The surface this nanobody covers is a patch of β-strands and adjoining loops on its target, a thioesterase domain-containing protein from Actinomycetes. All structures here are computed, and every effect on binding is a prediction drawn from them, not a measurement.

Target sequence: MTDAPTTGSDAMRMFFPGSPLIGTLGVEIIDLGEGSARLRMPFVDANTTIGPMVHGGAIAACIDLGIMAAAWAGESPVPEQLRGVTVSMSVNFIAPAMNDDIEIIGTRLRRGRKLSHCSVEIRTRSDDQLVATGSGVYQVG

Starting nanobody: DVQLVESGGGLVQPGGSLRLSCAASESKVSDYTMAWYRQGPGEQRELVAVILLDGEIGYADSVKGRFTISRDNAKNMVYLLMSNLRPEDTAVYYCNRVAFGPWGQGTQVTVSS

The two are predicted to dock like this:
């Protein structure tokens, strides 16, 4: 069954599992709304720095994924070309995440012709503590 | 979960105004990205307005220029000021943290002549 996606959320669910990096990080889609996304990265040794601290590079990757997911989740109609790229990204590290799964909460703030401006919060799963914030611009299509 | 109670809905004529309120009792609204959503009959719930941790605000295109989200940290409240209301704004409005459930009962807004 190879139906083409009709919504950005459908497209995201189609492409997300096919990314080797996403598979390596273990990031899963928890929820996709119109212009919002919630993803989760499990705590695994491959994502740590030293001891039980989640690596800042993994957190930055989570910011990028949150931007992408929020941008696609709000896209309607689906662009003719089913592709996208992060144009810019900023990350603010606020607190460490220790031995905990990571919640990735993305929001699309506004949408131009092809560019979406998104914000992301990174929080610990167990106690909802703010780990990082980020923002970026994502091109859909 | 954050306990949130929506209020301020009602019946209003086209072109009218309403202010919706969202009261939080267990958690500070300043700790989260807060949003108003709405769901019309037979429709999916849609994000209407969002206010970020740093105060940056986003709106759905359908309401931009007519709706204003605000947050009063001292009163632990989130508001949605709706102006120039149209029949298509008829919906149950929900206040929540972005991308989280469960949902409250919401507050009904009906715009009808």
């Amino acid at each position: 069954m190879t139906d083409a996606p009709t919504t950005g959320s459908d497209a995201m669910r189609m492409f997300f599992p096919g990314s080797p990096l996403i598979g390596t990080l273990g990031v899963e889609i928890i929820d996709l709304g119109e212009g919002s996304a919630r993803l989760r990265m499990p705590f695994v040794d491959a994502n740590t720095t030293i001891g039980p601290m989640v690596h800042g590079g993994a957190i930055a990757a989570c910011i990028d994924l949150g931007i992408m997911a929020a941008a696609w989740a709000g896209e309607s109609p689906v662009p003719e070309q089913l592709r996208g790229v992060t144009v810019s990204m900023s990350v603010n590290f606020i607190a460490p995440a220790m031995n905990d799964d990571i919640e990735i909460i993305g929001t699309r703030l506004r949408r131009g012709r092809k560019l979406s401006h998104c914000s992301v919060e990174i929080r610990t799963r167990s106690d909802d503590q703010l780990v990082a914030t980020g923002s970026g611009v994502y091109q859909v299509g | 979960d954050v306990q949130l109670v929506e209020s301020g809905g009602g019946l209003v004529q086209p072109g009218g105004s309403l202010r919706l309120s969202c009261a939080a009792s267990e958690s500070k609204v300043s700790d989260y990205t807060m949003a108003w959503y709405r769901q019309g009959p037979g429709e999916q719930r849609e994000l209407v307005a969002v206010i970020l941790l740093d105060g940056e605000i986003g709106y759905a295109d359908s309401v931009k220029g007519r709706f204003t989200i605000s947050r009063d940290n001292a009163k632990n409240m989130v508001y949605l000021l709706m102006s120039n209301l149209r029949p298509e704004d008829t919906a149950v409005y929900y206040c929540n943290r972005v991308a989280f459930g469960p949902w409250g009962q919401g507050t009904q807004v009906t715009v009808s002549s």

Residues are numbered sequentially along each chain, not by an antibody scheme. The patch mixes the target's hydrophobic I105, L109 and L130 with its charged R38, E121, R123 and D128. At the start, the binder's CDR1 hydrogen-bonds to target E121 and R123, CDR2 rests against target T107, L109 and L130, and CDR3 reaches target R38, I105 and D128. Each step mutates the best design so far and is compared with it.

Q: What does D54N, in the binder's CDR2, do to the starting design?

A: D54N is predicted to improve binding and is carried forward. It removes a negative charge with little change in shape. Neither side chain holds a lasting contact with the target, so the contacts do not explain the gain.

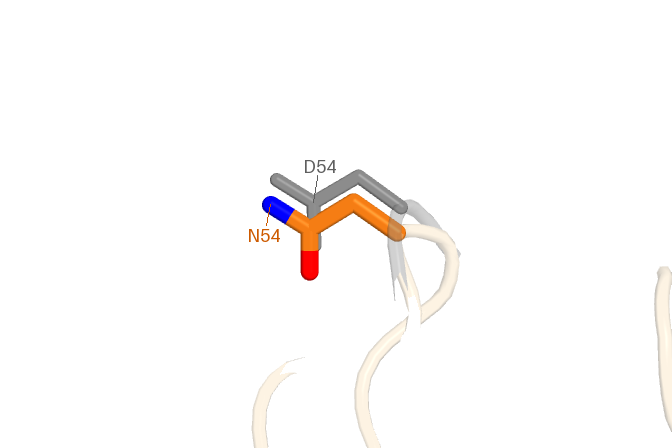
D54N has no target residue near enough to draw; in the close-ups, old side chains are gray, new ones orange and target residues blue. Here and below, any dashes link polar atoms that lie close in one sampled model; the discussion ignores those that don't recur across predictions.

Q: How does the design respond to A99K in CDR3?

A: With A99K, predicted affinity decreases sharply, and the mutation is dropped. The alanine only grazes target D31, S36, A37, R38 and I105. The lysine variant cannot be placed reliably on the target, so what its long, charged side chain does there is unknown.

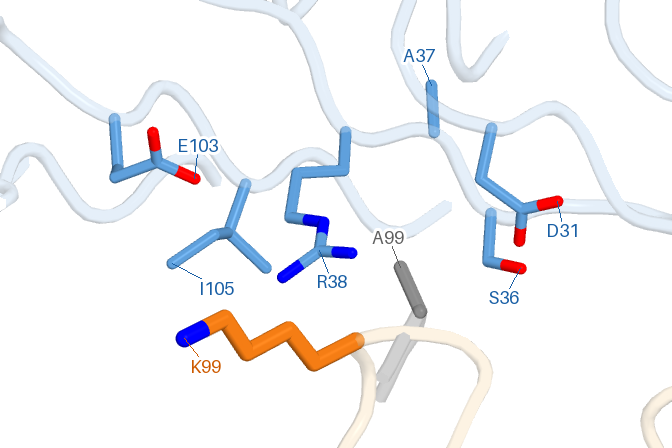
A99K, laid onto the earlier design's pose, with target D31, S36, R38 and I105.

Q: What follows from L52F in CDR2 together with A99M in CDR3?

A: The pair scores far below the best design so far and is discarded. Binder L52 had rested against target L109 and S119, while A99 made only glancing contact. Both replacements add bulk, but with no dependable model of the complex, neither can be singled out.

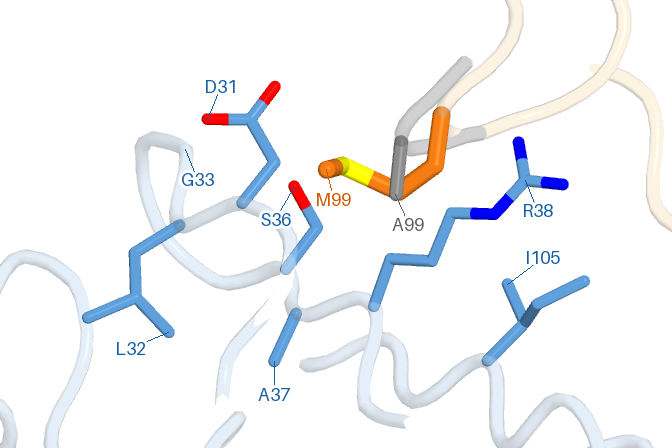
A99M with target D31, S36, R38 and I105.

Q: How do the CDR3 mutations A99P and F100Y fare together?

A: They are predicted to impair binding severely and are not kept. Binder F100 had lain against target R38 and I105, and the variant has no clear binding position. Proline restricts the backbone and tyrosine adds a hydroxyl, but this step cannot separate their effects.

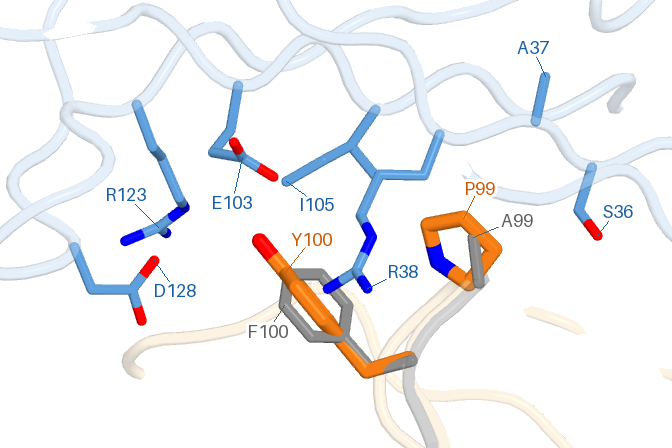
A99P and F100Y with target S36, R38, I105 and D128.

Q: What happens when A99P is paired with L53S in CDR2?

A: This combination is expected to reduce affinity greatly and is set aside. Serine gives up the leucine side chain that touched target E121 and L130, and again the modeled placement is unreliable. A99P is common to this step and the previous one, which makes it a suspect.

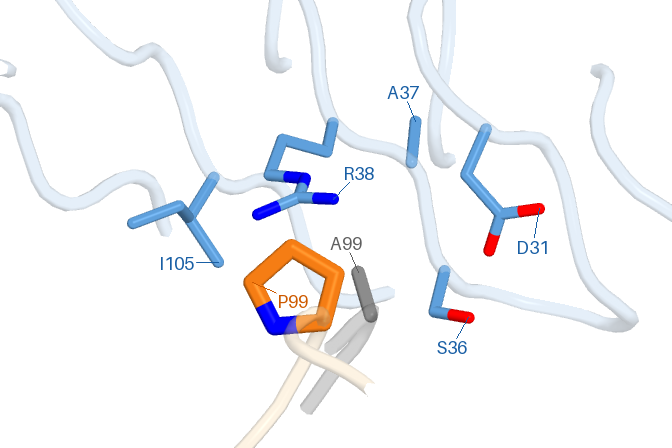
A99P, laid onto the earlier design's pose, with target S36, A37, R38 and I105.

Q: What is the effect of I57T in CDR2?

A: I57T leaves predicted affinity about the same and is not adopted. Neither residue engages the target consistently, which may be why a smaller, more polar side chain is tolerated. Elsewhere, binder V98 loses contact with target I105, and the binder's framework E46 no longer sits near the like-charged target E34.

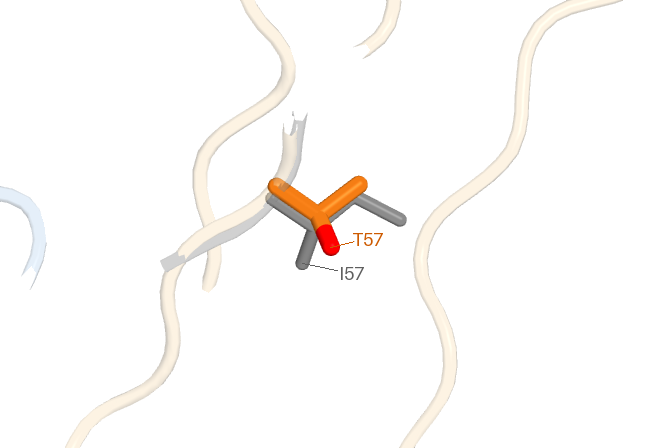
I57T, with no target residue near enough to draw.

Q: What does shortening the binder's L53 with L53A do?

A: L53A scores level with the best design so far, so leucine stays. Alanine loses the contacts with target E121 and L130, and binder V98 slips off target I105. These contacts apparently contribute little.

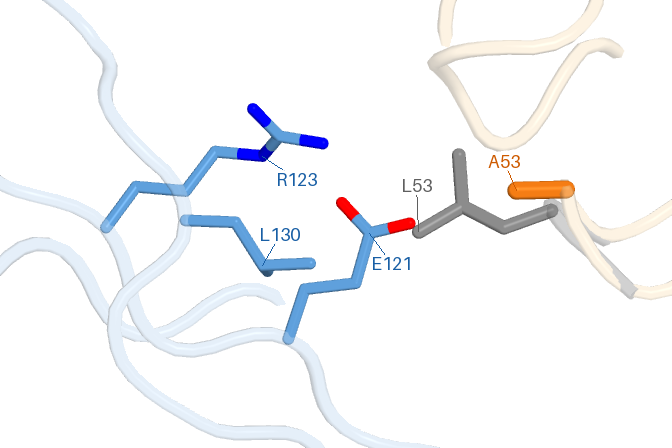
L53A with target E121, R123 and L130.

Q: How does D31E, in the binder's CDR1, compare?

A: D31E has little predicted effect on binding and is not retained. Aspartate and glutamate both hydrogen-bond to target R123 through the binder's backbone, so the side chain's length probably matters little.

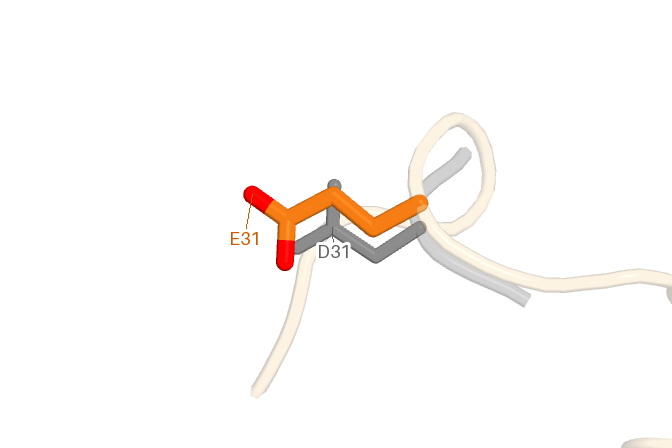
The binder's D31E, with no target residue near enough to draw.

Q: What comes of placing a polar amide in CDR2 with L53Q?

A: Predicted affinity is essentially unchanged, and L53Q is passed over. Where leucine sat against target E121 and L130, glutamine only brushes them, along with target R123 and T133. Binder V98 again loses target I105. Position 53 seems not to require a hydrophobic side chain.

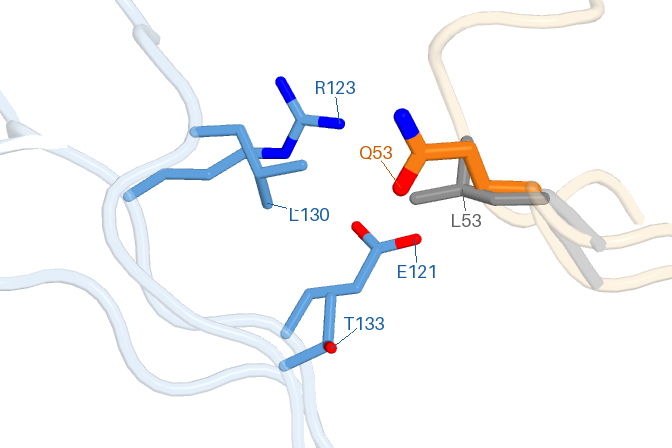
L53Q with target E121, R123, L130 and T133.

Q: What does R97K, which keeps a positive charge in CDR3, do?

A: R97K is predicted to weaken binding drastically, so arginine stays. Binder R97 forms a salt bridge with target D128 despite lying near the positive target R123. The lysine variant yields no trustworthy complex. Charge alone seems insufficient, and arginine's reach or its flat, hydrogen-bonding guanidinium group may be needed.

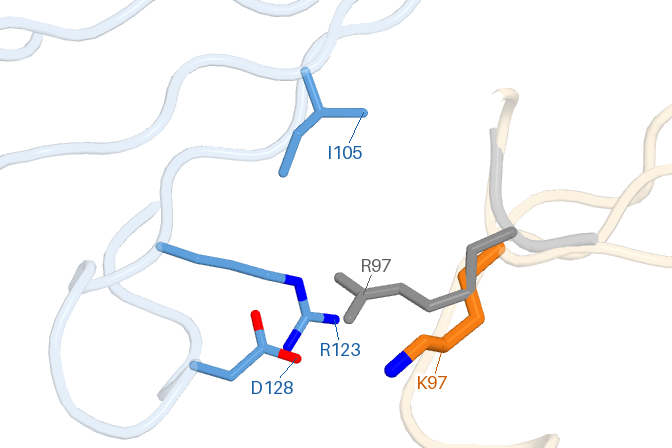
R97K with target I105, R123 and D128.

Q: How does the branched isomer introduced by L53I perform?

A: L53I scores about the same as the best design so far and is left out. Isoleucine keeps the contact with target E121 but not L130, while binder V98 shifts from target I105 to T107. Position 53 again looks tolerant.

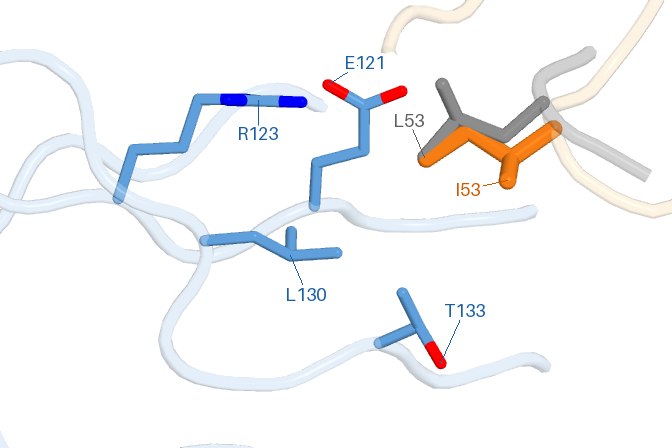
L53I with target E121, R123, L130 and T133.

Q: What does F100Y do by itself?

A: F100Y is expected to leave affinity much as it is, and phenylalanine stays. Both rings lie against target R38 and I105, so the hydroxyl seems to make little difference. This points to A99P as the likelier cause of the predicted loss when the two were combined.

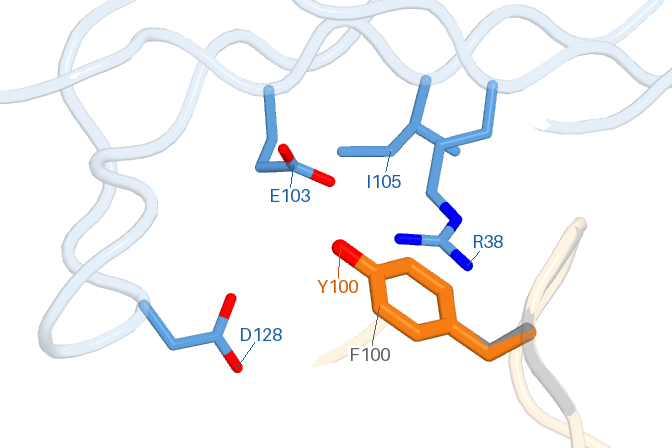
F100Y with target R38, E103, I105 and D128.

Q: What is the result of L52I in CDR2?

A: With L52I, predicted affinity increases, and it joins D54N in the best design so far. Isoleucine touches target L109 and S119 just as leucine did, while binder V98 loses target I105. The contacts show no clear source for the gain, though branching nearer the backbone may suit this spot.

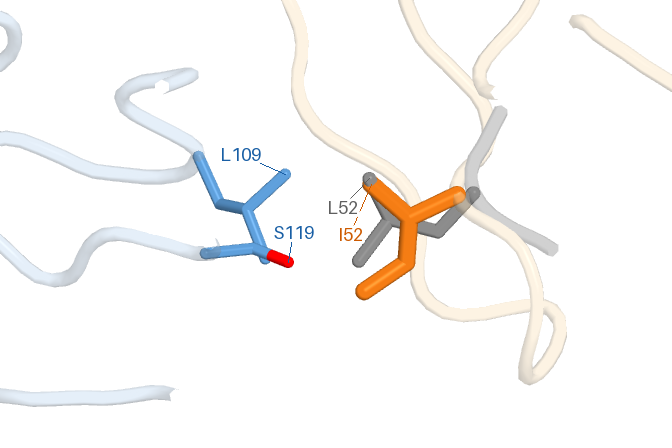
L52I with target L109 and S119.

Q: What happens at the same position with I52P?

A: I52P scores far below the best design so far, and isoleucine remains. Proline still meets target L109 but no longer S119. Binder E56 also loses target L109, although V98 gains target T107. Proline's short ring and constrained backbone may disturb how CDR2 sits on this part of the sheet.

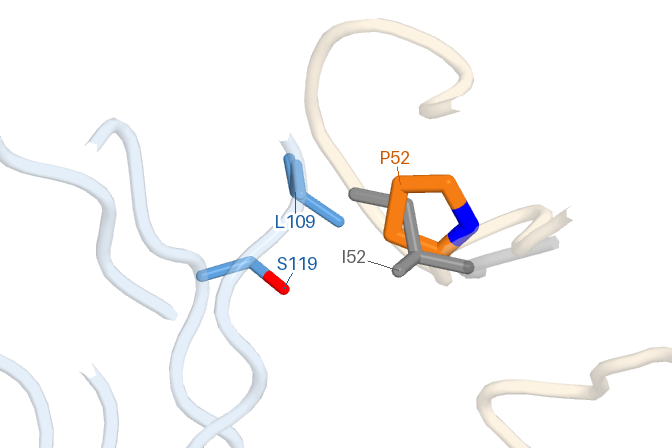
I52P with target L109 and S119.

Q: How do V98H and A99W in CDR3 fare together?

A: They are expected to reduce affinity markedly and are discarded. Binder V98 had only skimmed target S36, I105, G106 and T107, whereas histidine hydrogen-bonds to target D128. Position 99 trades alanine's contact with target R38 for tryptophan's with S36 and I105, and binder R97 is no longer near target R123. These changes do not obviously explain the loss. The two rings may distort the loop, but neither is tested alone.

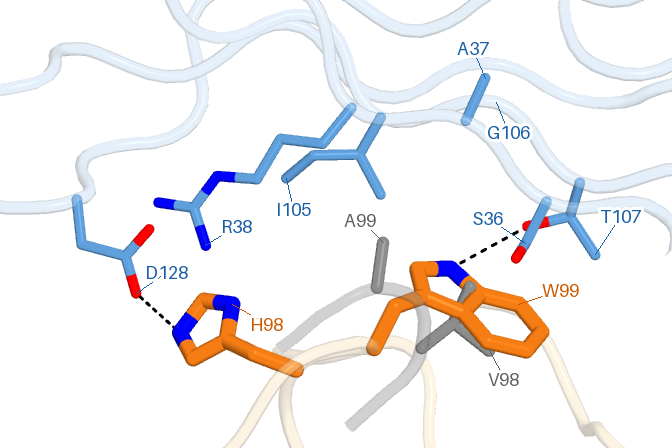
V98H and A99W with target S36, R38, I105, T107 and D128.

Q: What do the binder's D31P in CDR1 and L53F in CDR2 do as a pair?

A: The pair is predicted to weaken binding and is not kept. Proline preserves the backbone hydrogen bond to target R123. Phenylalanine keeps target E121 and exchanges L130 for V120 and T133. Elsewhere, binder Y32 gains target D128 and V98 gains target S36, while the backbone of binder L47 hydrogen-bonds to target E34 and binder E46 no longer sits near it. However, binder T33 loses its backbone hydrogen bond to target E121. The binder may have shifted, and either mutation could be responsible.

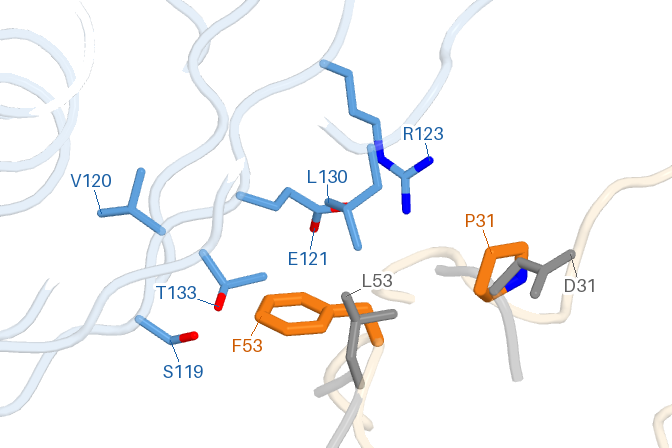
The binder's D31P and L53F with target V120, E121, R123, L130 and T133.

Q: What follows from A99K together with G101K in CDR3?

A: Together they are predicted to strengthen binding, and both are carried forward. Alanine's contact was with target R38, whereas K99 lies along target D31, L32, S36, A37 and R38. It forms a salt bridge with target D31, a hydrogen bond to S36 and a backbone hydrogen bond to R38. Binder K101 just reaches target D31, where glycine had no lasting contact. Binder L53 loses target E121, and binder E46 is no longer close to target E34.

The K99 contacts are a plausible source of the gain, yet A99K alone was strongly disfavored earlier. It may depend on G101K, on the intervening L52I, or on both.

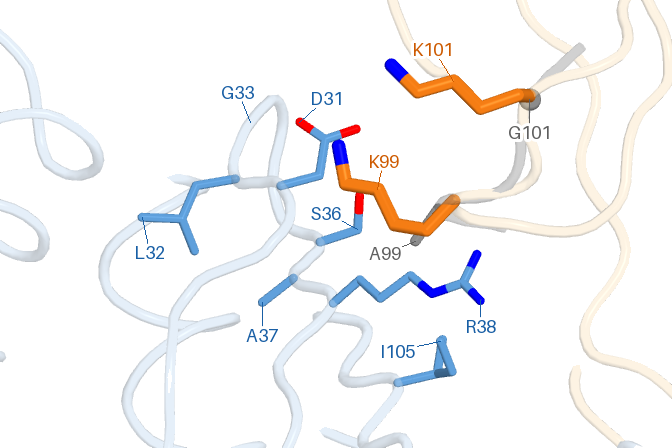
A99K and G101K with target D31, L32, S36, A37 and R38.

Q: What is the effect of G58V in CDR2 combined with R97I in CDR3?

A: Predicted affinity decreases steeply, and neither mutation is kept. Valine adds bulk where binder G58 grazed target L109, and isoleucine cannot make R97's salt bridge with target D128. No convincing arrangement of the complex emerges. The result agrees with R97K in suggesting a need for arginine, though G58V may contribute.

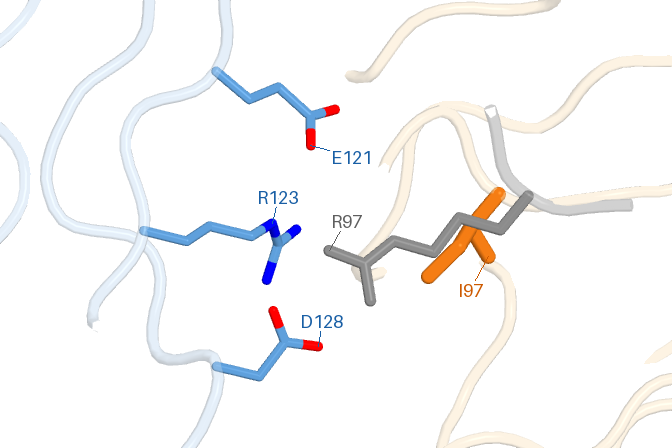
R97I with target E121, R123 and D128.

The best design overall carries L52I, D54N, A99K and G101K. It scores far above the starting nanobody, and its predicted interface is moderately confident.

Final sequence: DVQLVESGGGLVQPGGSLRLSCAASESKVSDYTMAWYRQGPGEQRELVAVIILNGEIGYADSVKGRFTISRDNAKNMVYLLMSNLRPEDTAVYYCNRVKFKPWGQGTQVTVSS

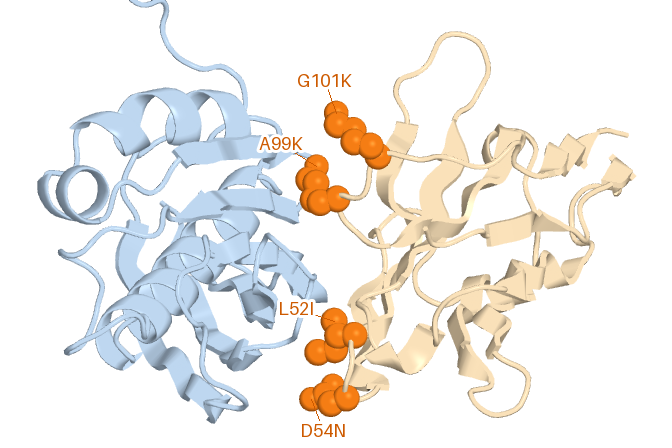
The final complex, with the target pale blue, the binder pale orange and the side chains that differ from the start as orange spheres.

For this target, the predictions favor a binder whose CDR3 pairs positive side chains with the target's acids. That means arginine at 97 for target D128, and lysine at 99 for target D31 and S36, the latter supported only alongside K101 and I52. In CDR2 they favor aliphatic residues on the sheet, with I52 against target L109 and S119 and the unvaried V50 against target T107, plus asparagine over aspartate at 54. CDR1 supplies polar anchors: the backbone at 31 bonds to target R123, Y32 lies against that arginine, and T33 hydrogen-bonds to target E121.

Binder position 53 tolerates alanine, glutamine or isoleucine, and D31E, I57T and F100Y are about neutral in the designs where they are tried. The predictions argue against replacing R97, even with lysine, and against proline at 52. Proline, methionine and tryptophan at 99 are also best avoided, though each appears only alongside another mutation.